# Tuning a nanobody against a lysozyme inhibitor

The target is the membrane-bound lysozyme inhibitor of c-type lysozyme from Roseobacteraceae: MNTLAFKSTLLAAALTCGASVAAAGTLRCLAQEQCRGDAEAMCAPSSLEIEVRKQNGYNRLWIDKQGPYSADYSLEGSDKRWRVEAFGGQHRLDLKADGQFVYLGNRGKRYSGQCEGQV

The starting nanobody, numbered sequentially along its chain, is: EVQLLESGGGLVQPGGSLRLSCAASGRTSSIYAMGWFRQAPGKGREFVATIFRIFGTTYYGDSVKGRFTISRDNSKNTAYLQMNSLRAEDTAVYYCAALLRFGLDSTDEENYDYWGQGTQVTVSS

Folding the sequences together gives this model.
Amino acid sequence: MNTLAFKSTLLAAALTCGASVAAAGTLRCLAQEQCRGDAEAMCAPSSLEIEVRKQNGYNRLWIDKQGPYSADYSLEGSDKRWRVEAFGGQHRLDLKADGQFVYLGNRGKRYSGQCEGQV
Amino acid sequence: EVQLLESGGGLVQPGGSLRLSCAASGRTSSIYAMGWFRQAPGKGREFVATIFRIFGTTYYGDSVKGRFTISRDNSKNTAYLQMNSLRAEDTAVYYCAALLRFGLDSTDEENYDYWGQGTQVTVSS
């Protein structure tokens, strides 16, 4: 009746072709700079890492290797946005189409840098 | 504009090793990933390896996984492909390629914007 029992053979063929279409399931971001959002912004070097994965339909973030934190995803024009549910809902990752990001943390702190990969 | 120059190809015996180099010049700060592809006589181009700029994340084709290692020297804008335990089926022209666009699958040759001329690797007794 149902021929889906050939999953091992199909899986091998699909991985050869299908992997090229959906290879990356992880977005990784490295901050270069952190700034306060006060009137005279103070900026300093940063090495904050953010990782984004979509697992079982849920968006999850690791912030400086801590997590996972659940997040709500949305598109803001061509920009991608993840609002982290923890931390009073105030934390947010914004990703531009060219791979630049801003992460908004506590007390107006902003981290900026570049991402690679995709989700 | 990016220019890529491969070097390090040659003739090697089965089980031997070879290191390929790909020197990038021009708008190298725009390179998002560097990759190696290969084409054996009478066959299509096959993905070999890719390395991302920021984290150095790597992906390998199944046929080379465990034998080949891709690396980068950011100070020289150069990618390397260390090929160990070489086999006759590794005989091919090896091409370096640069991917400049964010968010694209780095294992898909159609996404690479710039290509080198290729370097021949021949594995033969």

All structures and binding effects here are computed, not measured.

## 1. Positions 52 and 102

What happens with tyrosine in place of the binder's Phe52 and histidine in place of Phe102? The result is a large predicted loss. Phe52, in CDR2, rested on target Glu116, while Phe102, in CDR3, nestled against target Leu27, Leu95, Asp98, Gly99, Cys115 and Glu116. The new design has no reliable pose. Polar histidine may suit those leucines poorly, though either mutation could be responsible.

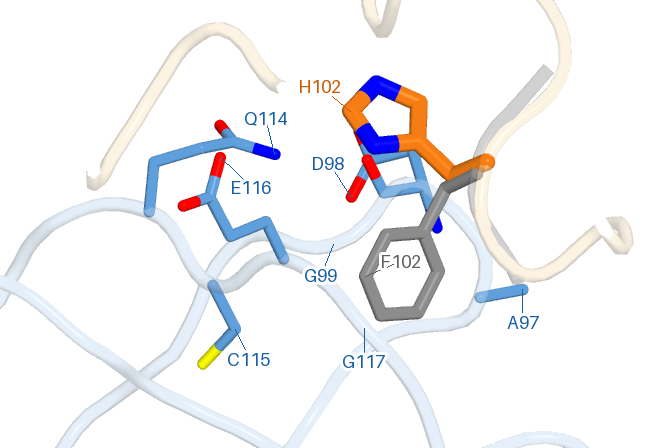
Histidine in place of Phe102, overlaid on the earlier pose near Asp98, Gly99 and Cys115, with the old side chain gray, the new orange and the target blue. Only one of the repeated predictions is pictured each time, with dashes for its possible hydrogen bonds; the text counts only contacts that most of the models share.

## 2. Positions 104 and 106

How about valine in place of Leu104 and proline in place of Ser106, both in CDR3? This pair is predicted to be helpful. Leu104 only grazed target Gln118, and neither new residue holds a steady contact. Elsewhere, binder Tyr32 trades packing on target Glu116 for packing on Gln114, and gains hydrogen bonds to Gln114 and the Asp98 backbone. The benefit may be indirect, perhaps through a stiffer loop. Both mutations are kept.

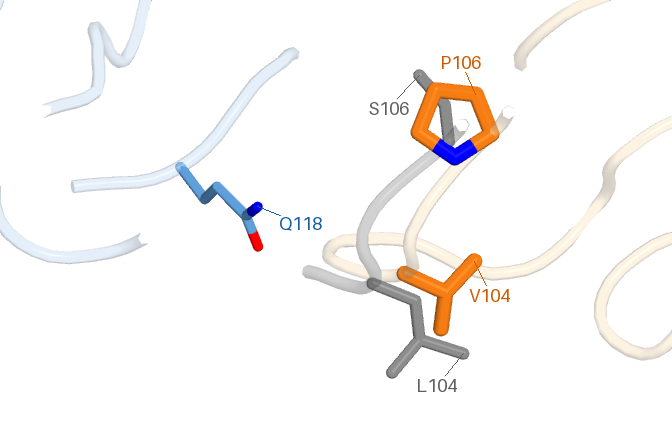
Valine in place of Leu104 and proline in place of Ser106, with target Gln118.

## 3. Positions 52 and 113

Now, what of tyrosine in place of Phe52 with glycine in place of Asp113? The answer is a predicted gain, and both carry forward. Tyr52 lies against target Gly117 as well as Glu116, while binder position 113, in CDR3, makes no lasting contact before or after. The pose shifts, and Tyr32 lets go of target Gln114. Neither mutation can claim sole credit, but tyrosine's acceptance here points to His102 as the trouble in design 1.

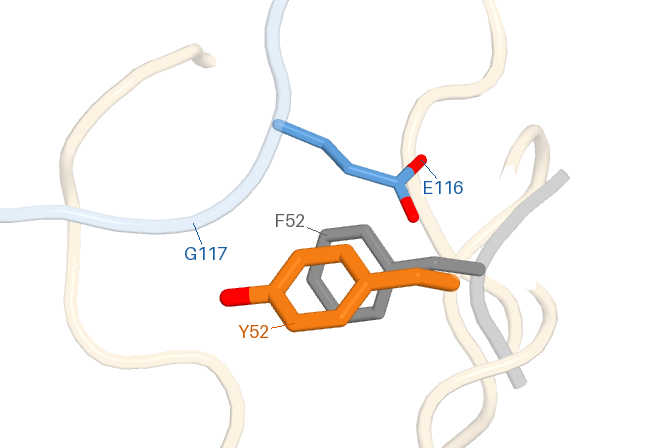
Tyrosine in place of Phe52, beside target Glu116 and Gly117.

## 4. Positions 56 and 102

Where do arginine in place of Gly56 and leucine in place of Phe102 lead? They are predicted to be strongly deleterious, and are dropped. Gly56, in CDR2, only brushed target Glu116, whereas Phe102 was extensively packed. No dependable pose remains. Leucine is hydrophobic too, but may lack the ring's reach toward target Leu27 and Leu95.

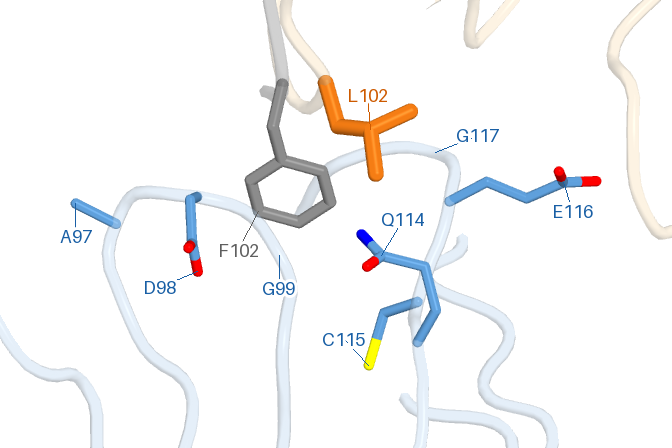
Leucine in place of Phe102, overlaid on the earlier pose near target Asp98, Gly99 and Cys115.

## 5. Positions 54 and 55

What follows from histidine in place of Ile54 and lysine in place of Phe55? A large predicted loss follows, with no convincing pose. In CDR2, Ile54 sat against target Leu30, Gln114 and Glu116, and Phe55 covered Arg28, Cys29, Leu30, Glu49 and Glu116. Each also made a backbone hydrogen bond to Glu116. Polar replacements probably cover Leu30 poorly, and lysine brings positive charge near Arg28.

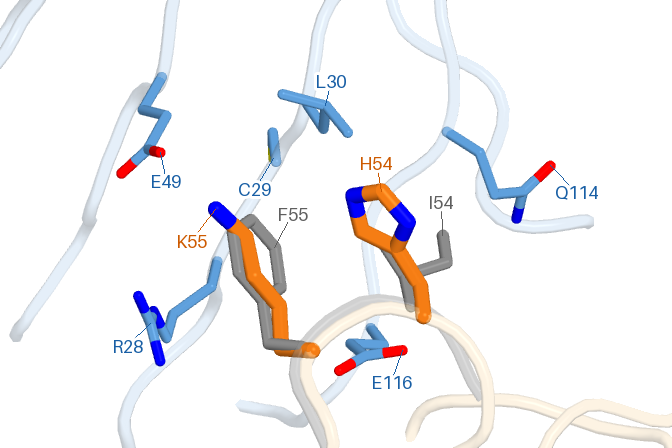
Histidine in place of Ile54 and lysine in place of Phe55, overlaid on the earlier pose near target Arg28, Leu30 and Glu116.

## 6. Positions 32 and 56

And asparagine in place of Tyr32, in CDR1, with arginine in place of Gly56? The combination is predicted to be beneficial, and becomes the best design so far. Tyr32 had been only skimming target Gln114, Cys115 and Glu116, and Asn32 skims just Glu116. Arg56 touches Glu116 as lightly as glycine did. Opposite charges could help, but these contacts do not explain the gain. Since arginine is tolerated, Leu102 looks the likelier problem in design 4.

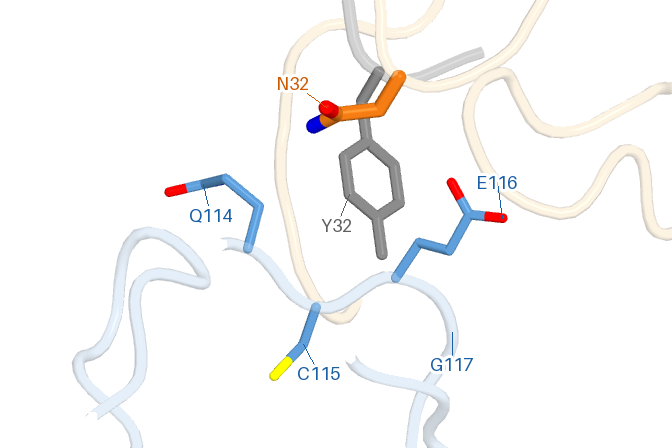
Asparagine in place of Tyr32, near target Gln114, Cys115 and Glu116.

## 7. Positions 52 and 102

What does lysine in place of Tyr52 do alongside valine in place of Phe102? Together they are predicted to be very harmful. The ring on target Glu116 and Gly117 goes, as does the ring against Leu27 and Leu95, and the binder cannot be placed reliably. Lysine might pair with Glu116, but short valine probably leaves a gap.

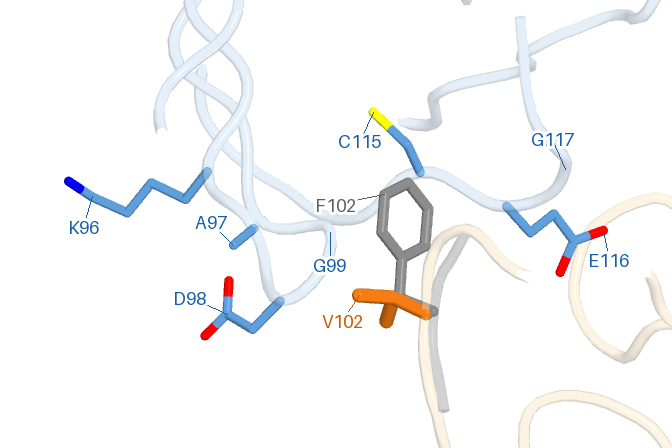
Valine in place of Phe102, overlaid on the earlier pose near target Asp98, Gly99 and Cys115.

## 8. Positions 52 and 55

How does the binder fare with phenylalanine in place of Tyr52 and tryptophan in place of Phe55? It suffers a large predicted loss, and its pose becomes uncertain. Phe52 sat on target Glu116 in earlier designs, so suspicion falls on tryptophan, whose double ring may be too bulky between target Arg28, Leu30 and Glu49.

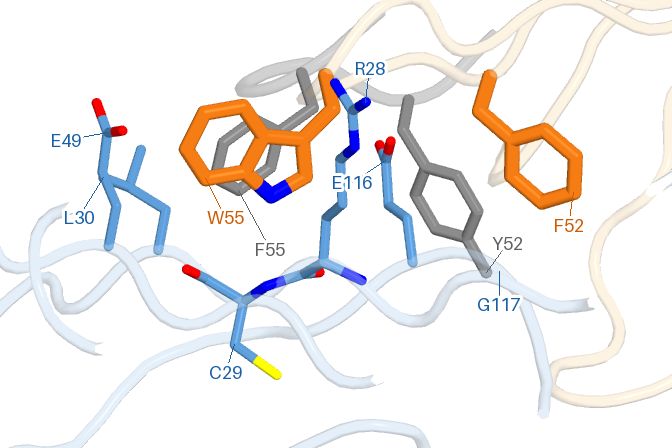
Phenylalanine in place of Tyr52 and tryptophan in place of Phe55, with target Arg28, Leu30, Glu49 and Glu116.

## 9. Positions 52 and 102

What about lysine in place of Tyr52 with glycine in place of Phe102? This is predicted to be severely deleterious, with no trustworthy pose. Glycine offers no side chain to target Leu27, Leu95 or Cys115, and probably loosens CDR3. Lysine's share of the damage, beside target Glu116, cannot be separated out.

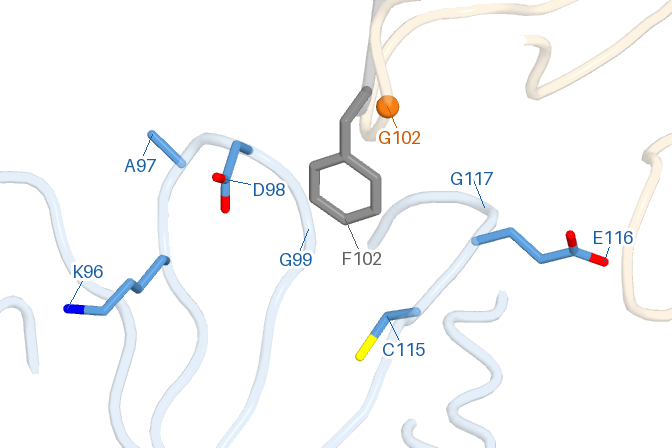
Glycine in place of Phe102, overlaid on the earlier pose near target Asp98, Gly99 and Cys115.

## 10. Positions 52 and 55

What comes of histidine in place of Tyr52 and tyrosine in place of Phe55? The predicted loss is large, and no clear pose emerges. Both positions stay aromatic, but histidine offers less surface to target Glu116 and Gly117, and tyrosine adds a hydroxyl that may not fit near Arg28 and Glu49.

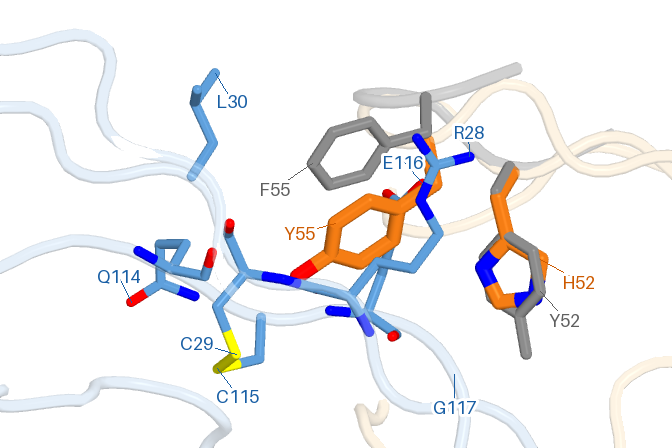
Histidine in place of Tyr52 and tyrosine in place of Phe55, overlaid on the earlier pose near target Arg28, Leu30 and Glu116.

## 11. Positions 54 and 103

What is the effect of arginine in place of Ile54 and serine in place of Gly103? They are predicted to be highly harmful, leaving the binder without a settled position. Arginine, like histidine earlier, may be too polar for isoleucine's seat on target Leu30. Gly103 merely brushed target Gly117 and Gln118, but CDR3 may need its flexibility next to Phe102.

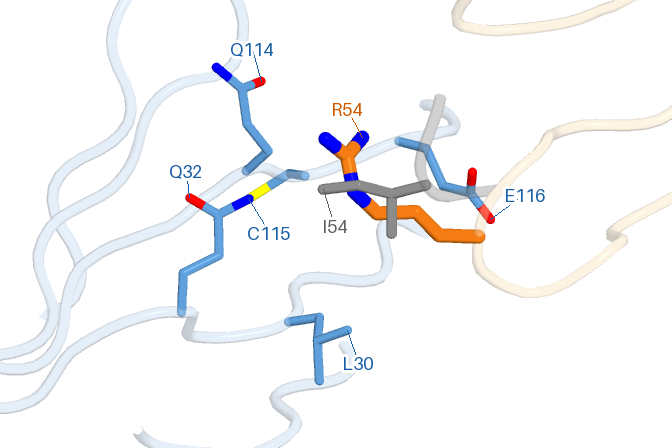
Arginine in place of Ile54, near target Leu30, Gln114 and Glu116.

## 12. Positions 55 and 103

And with tryptophan in place of Phe55 and threonine in place of Gly103? We get a large predicted loss and no credible pose. Tryptophan may again crowd target Arg28 and Leu30, while branched threonine could strain the loop beside target Gly117.

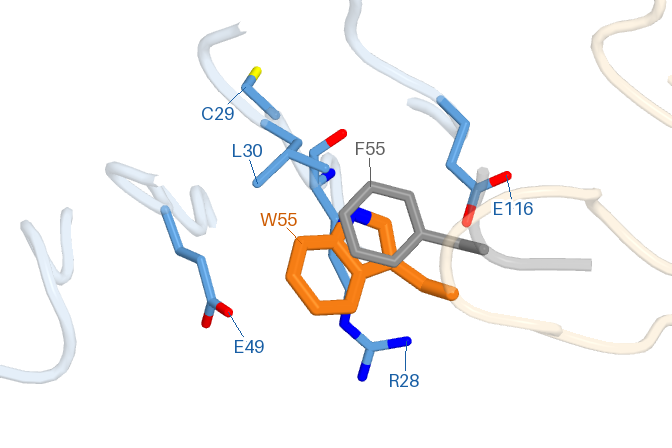
Tryptophan in place of Phe55, near target Arg28, Leu30 and Glu49.

## 13. Positions 55 and 105

What do tyrosine in place of Phe55 and asparagine in place of Asp105 bring? The pair is predicted to be strongly deleterious, and the pose is no longer dependable. Asp105, in CDR3, had only a glancing contact with target Gln118. Its lost charge could matter, but a hydroxyl on the ring covering target Cys29 and Leu30 seems the likelier cause.

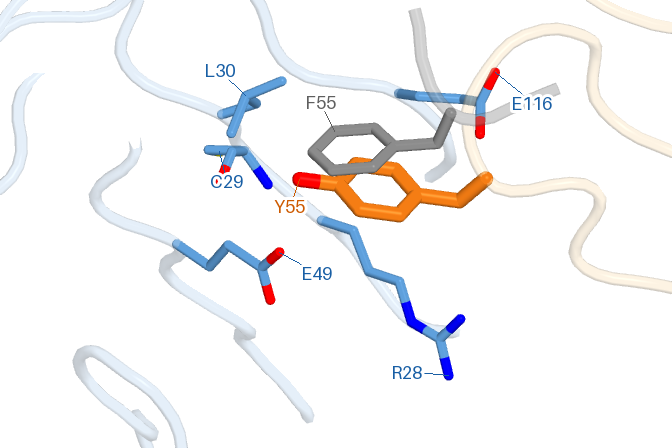
Tyrosine in place of Phe55, near target Arg28, Cys29, Leu30 and Glu49.

## 14. Positions 52 and 55

What if a hydroxyl moves, with phenylalanine in place of Tyr52 and tyrosine in place of Phe55? The swap gives a large predicted loss, with the binder's placement in doubt. Phe52 was workable on target Glu116 before, so this strengthens the inference that the site around target Leu30 prefers an unadorned phenyl ring.

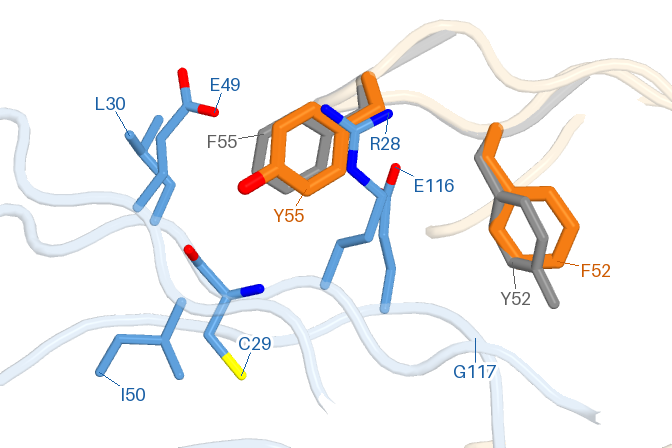
Phenylalanine in place of Tyr52 and tyrosine in place of Phe55, overlaid on the earlier pose near target Arg28, Leu30 and Glu116.

## 15. Positions 55 and 102

How do tryptophan in place of Phe55 and proline in place of Phe102 turn out? They are predicted to be very harmful, and yield no reliable pose. Tryptophan may overfill the space by target Leu30, while proline constrains the backbone and probably falls short of Leu27 and Leu95.

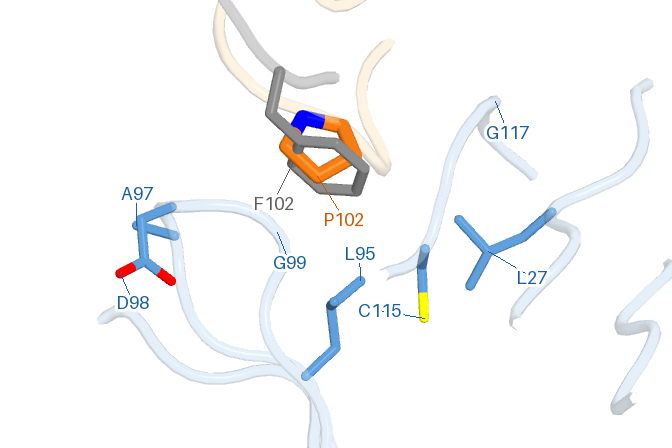
Proline in place of Phe102, near target Leu27, Leu95 and Cys115.

## What the predictions favor

The best overall is design 6, a large predicted gain over the start, with a moderately confident interface. It carries Asn32, Tyr52, Arg56, Val104, Pro106 and Gly113: EVQLLESGGGLVQPGGSLRLSCAASGRTSSINAMGWFRQAPGKGREFVATIYRIFRTTYYGDSVKGRFTISRDNSKNTAYLQMNSLRAEDTAVYYCAALLRFGVDPTDEENYGYWGQGTQVTVSS

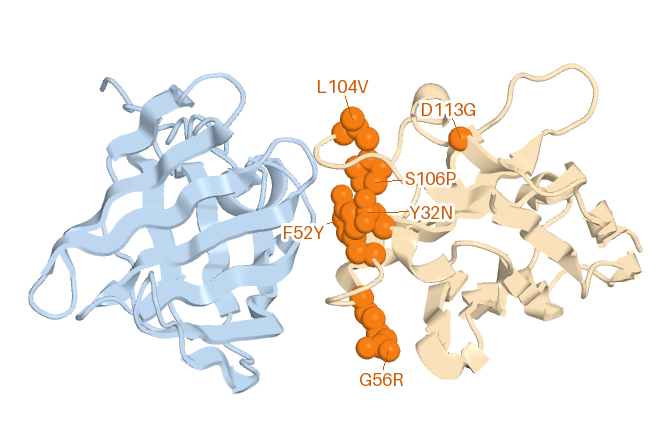
The final complex, target pale blue and binder pale orange, with side chains that differ from the start as orange spheres.

The predictions favor two phenylalanines on the target's strands: binder Phe102 against Leu27, Leu95 and Cys115, and Phe55 across Arg28, Cys29, Leu30 and Glu49. They also favor hydrophobic Ile54 on target Leu30, backbone hydrogen bonds from binder positions 54 and 55 to target Glu116, and an aromatic ring, probably best tyrosine, at binder position 52 against Glu116 and Gly117.

They disfavor smaller or polar side chains at binder position 102, larger or more polar ones at 55, and polar ones at 54. Replacing Gly103 or Asp105, or putting lysine or histidine at 52, remains suspect. Because mutations came in pairs, each of these preferences is an inference. The predicted gains came from changes around the edge of the interface that left Ile54, Phe55 and Phe102 intact.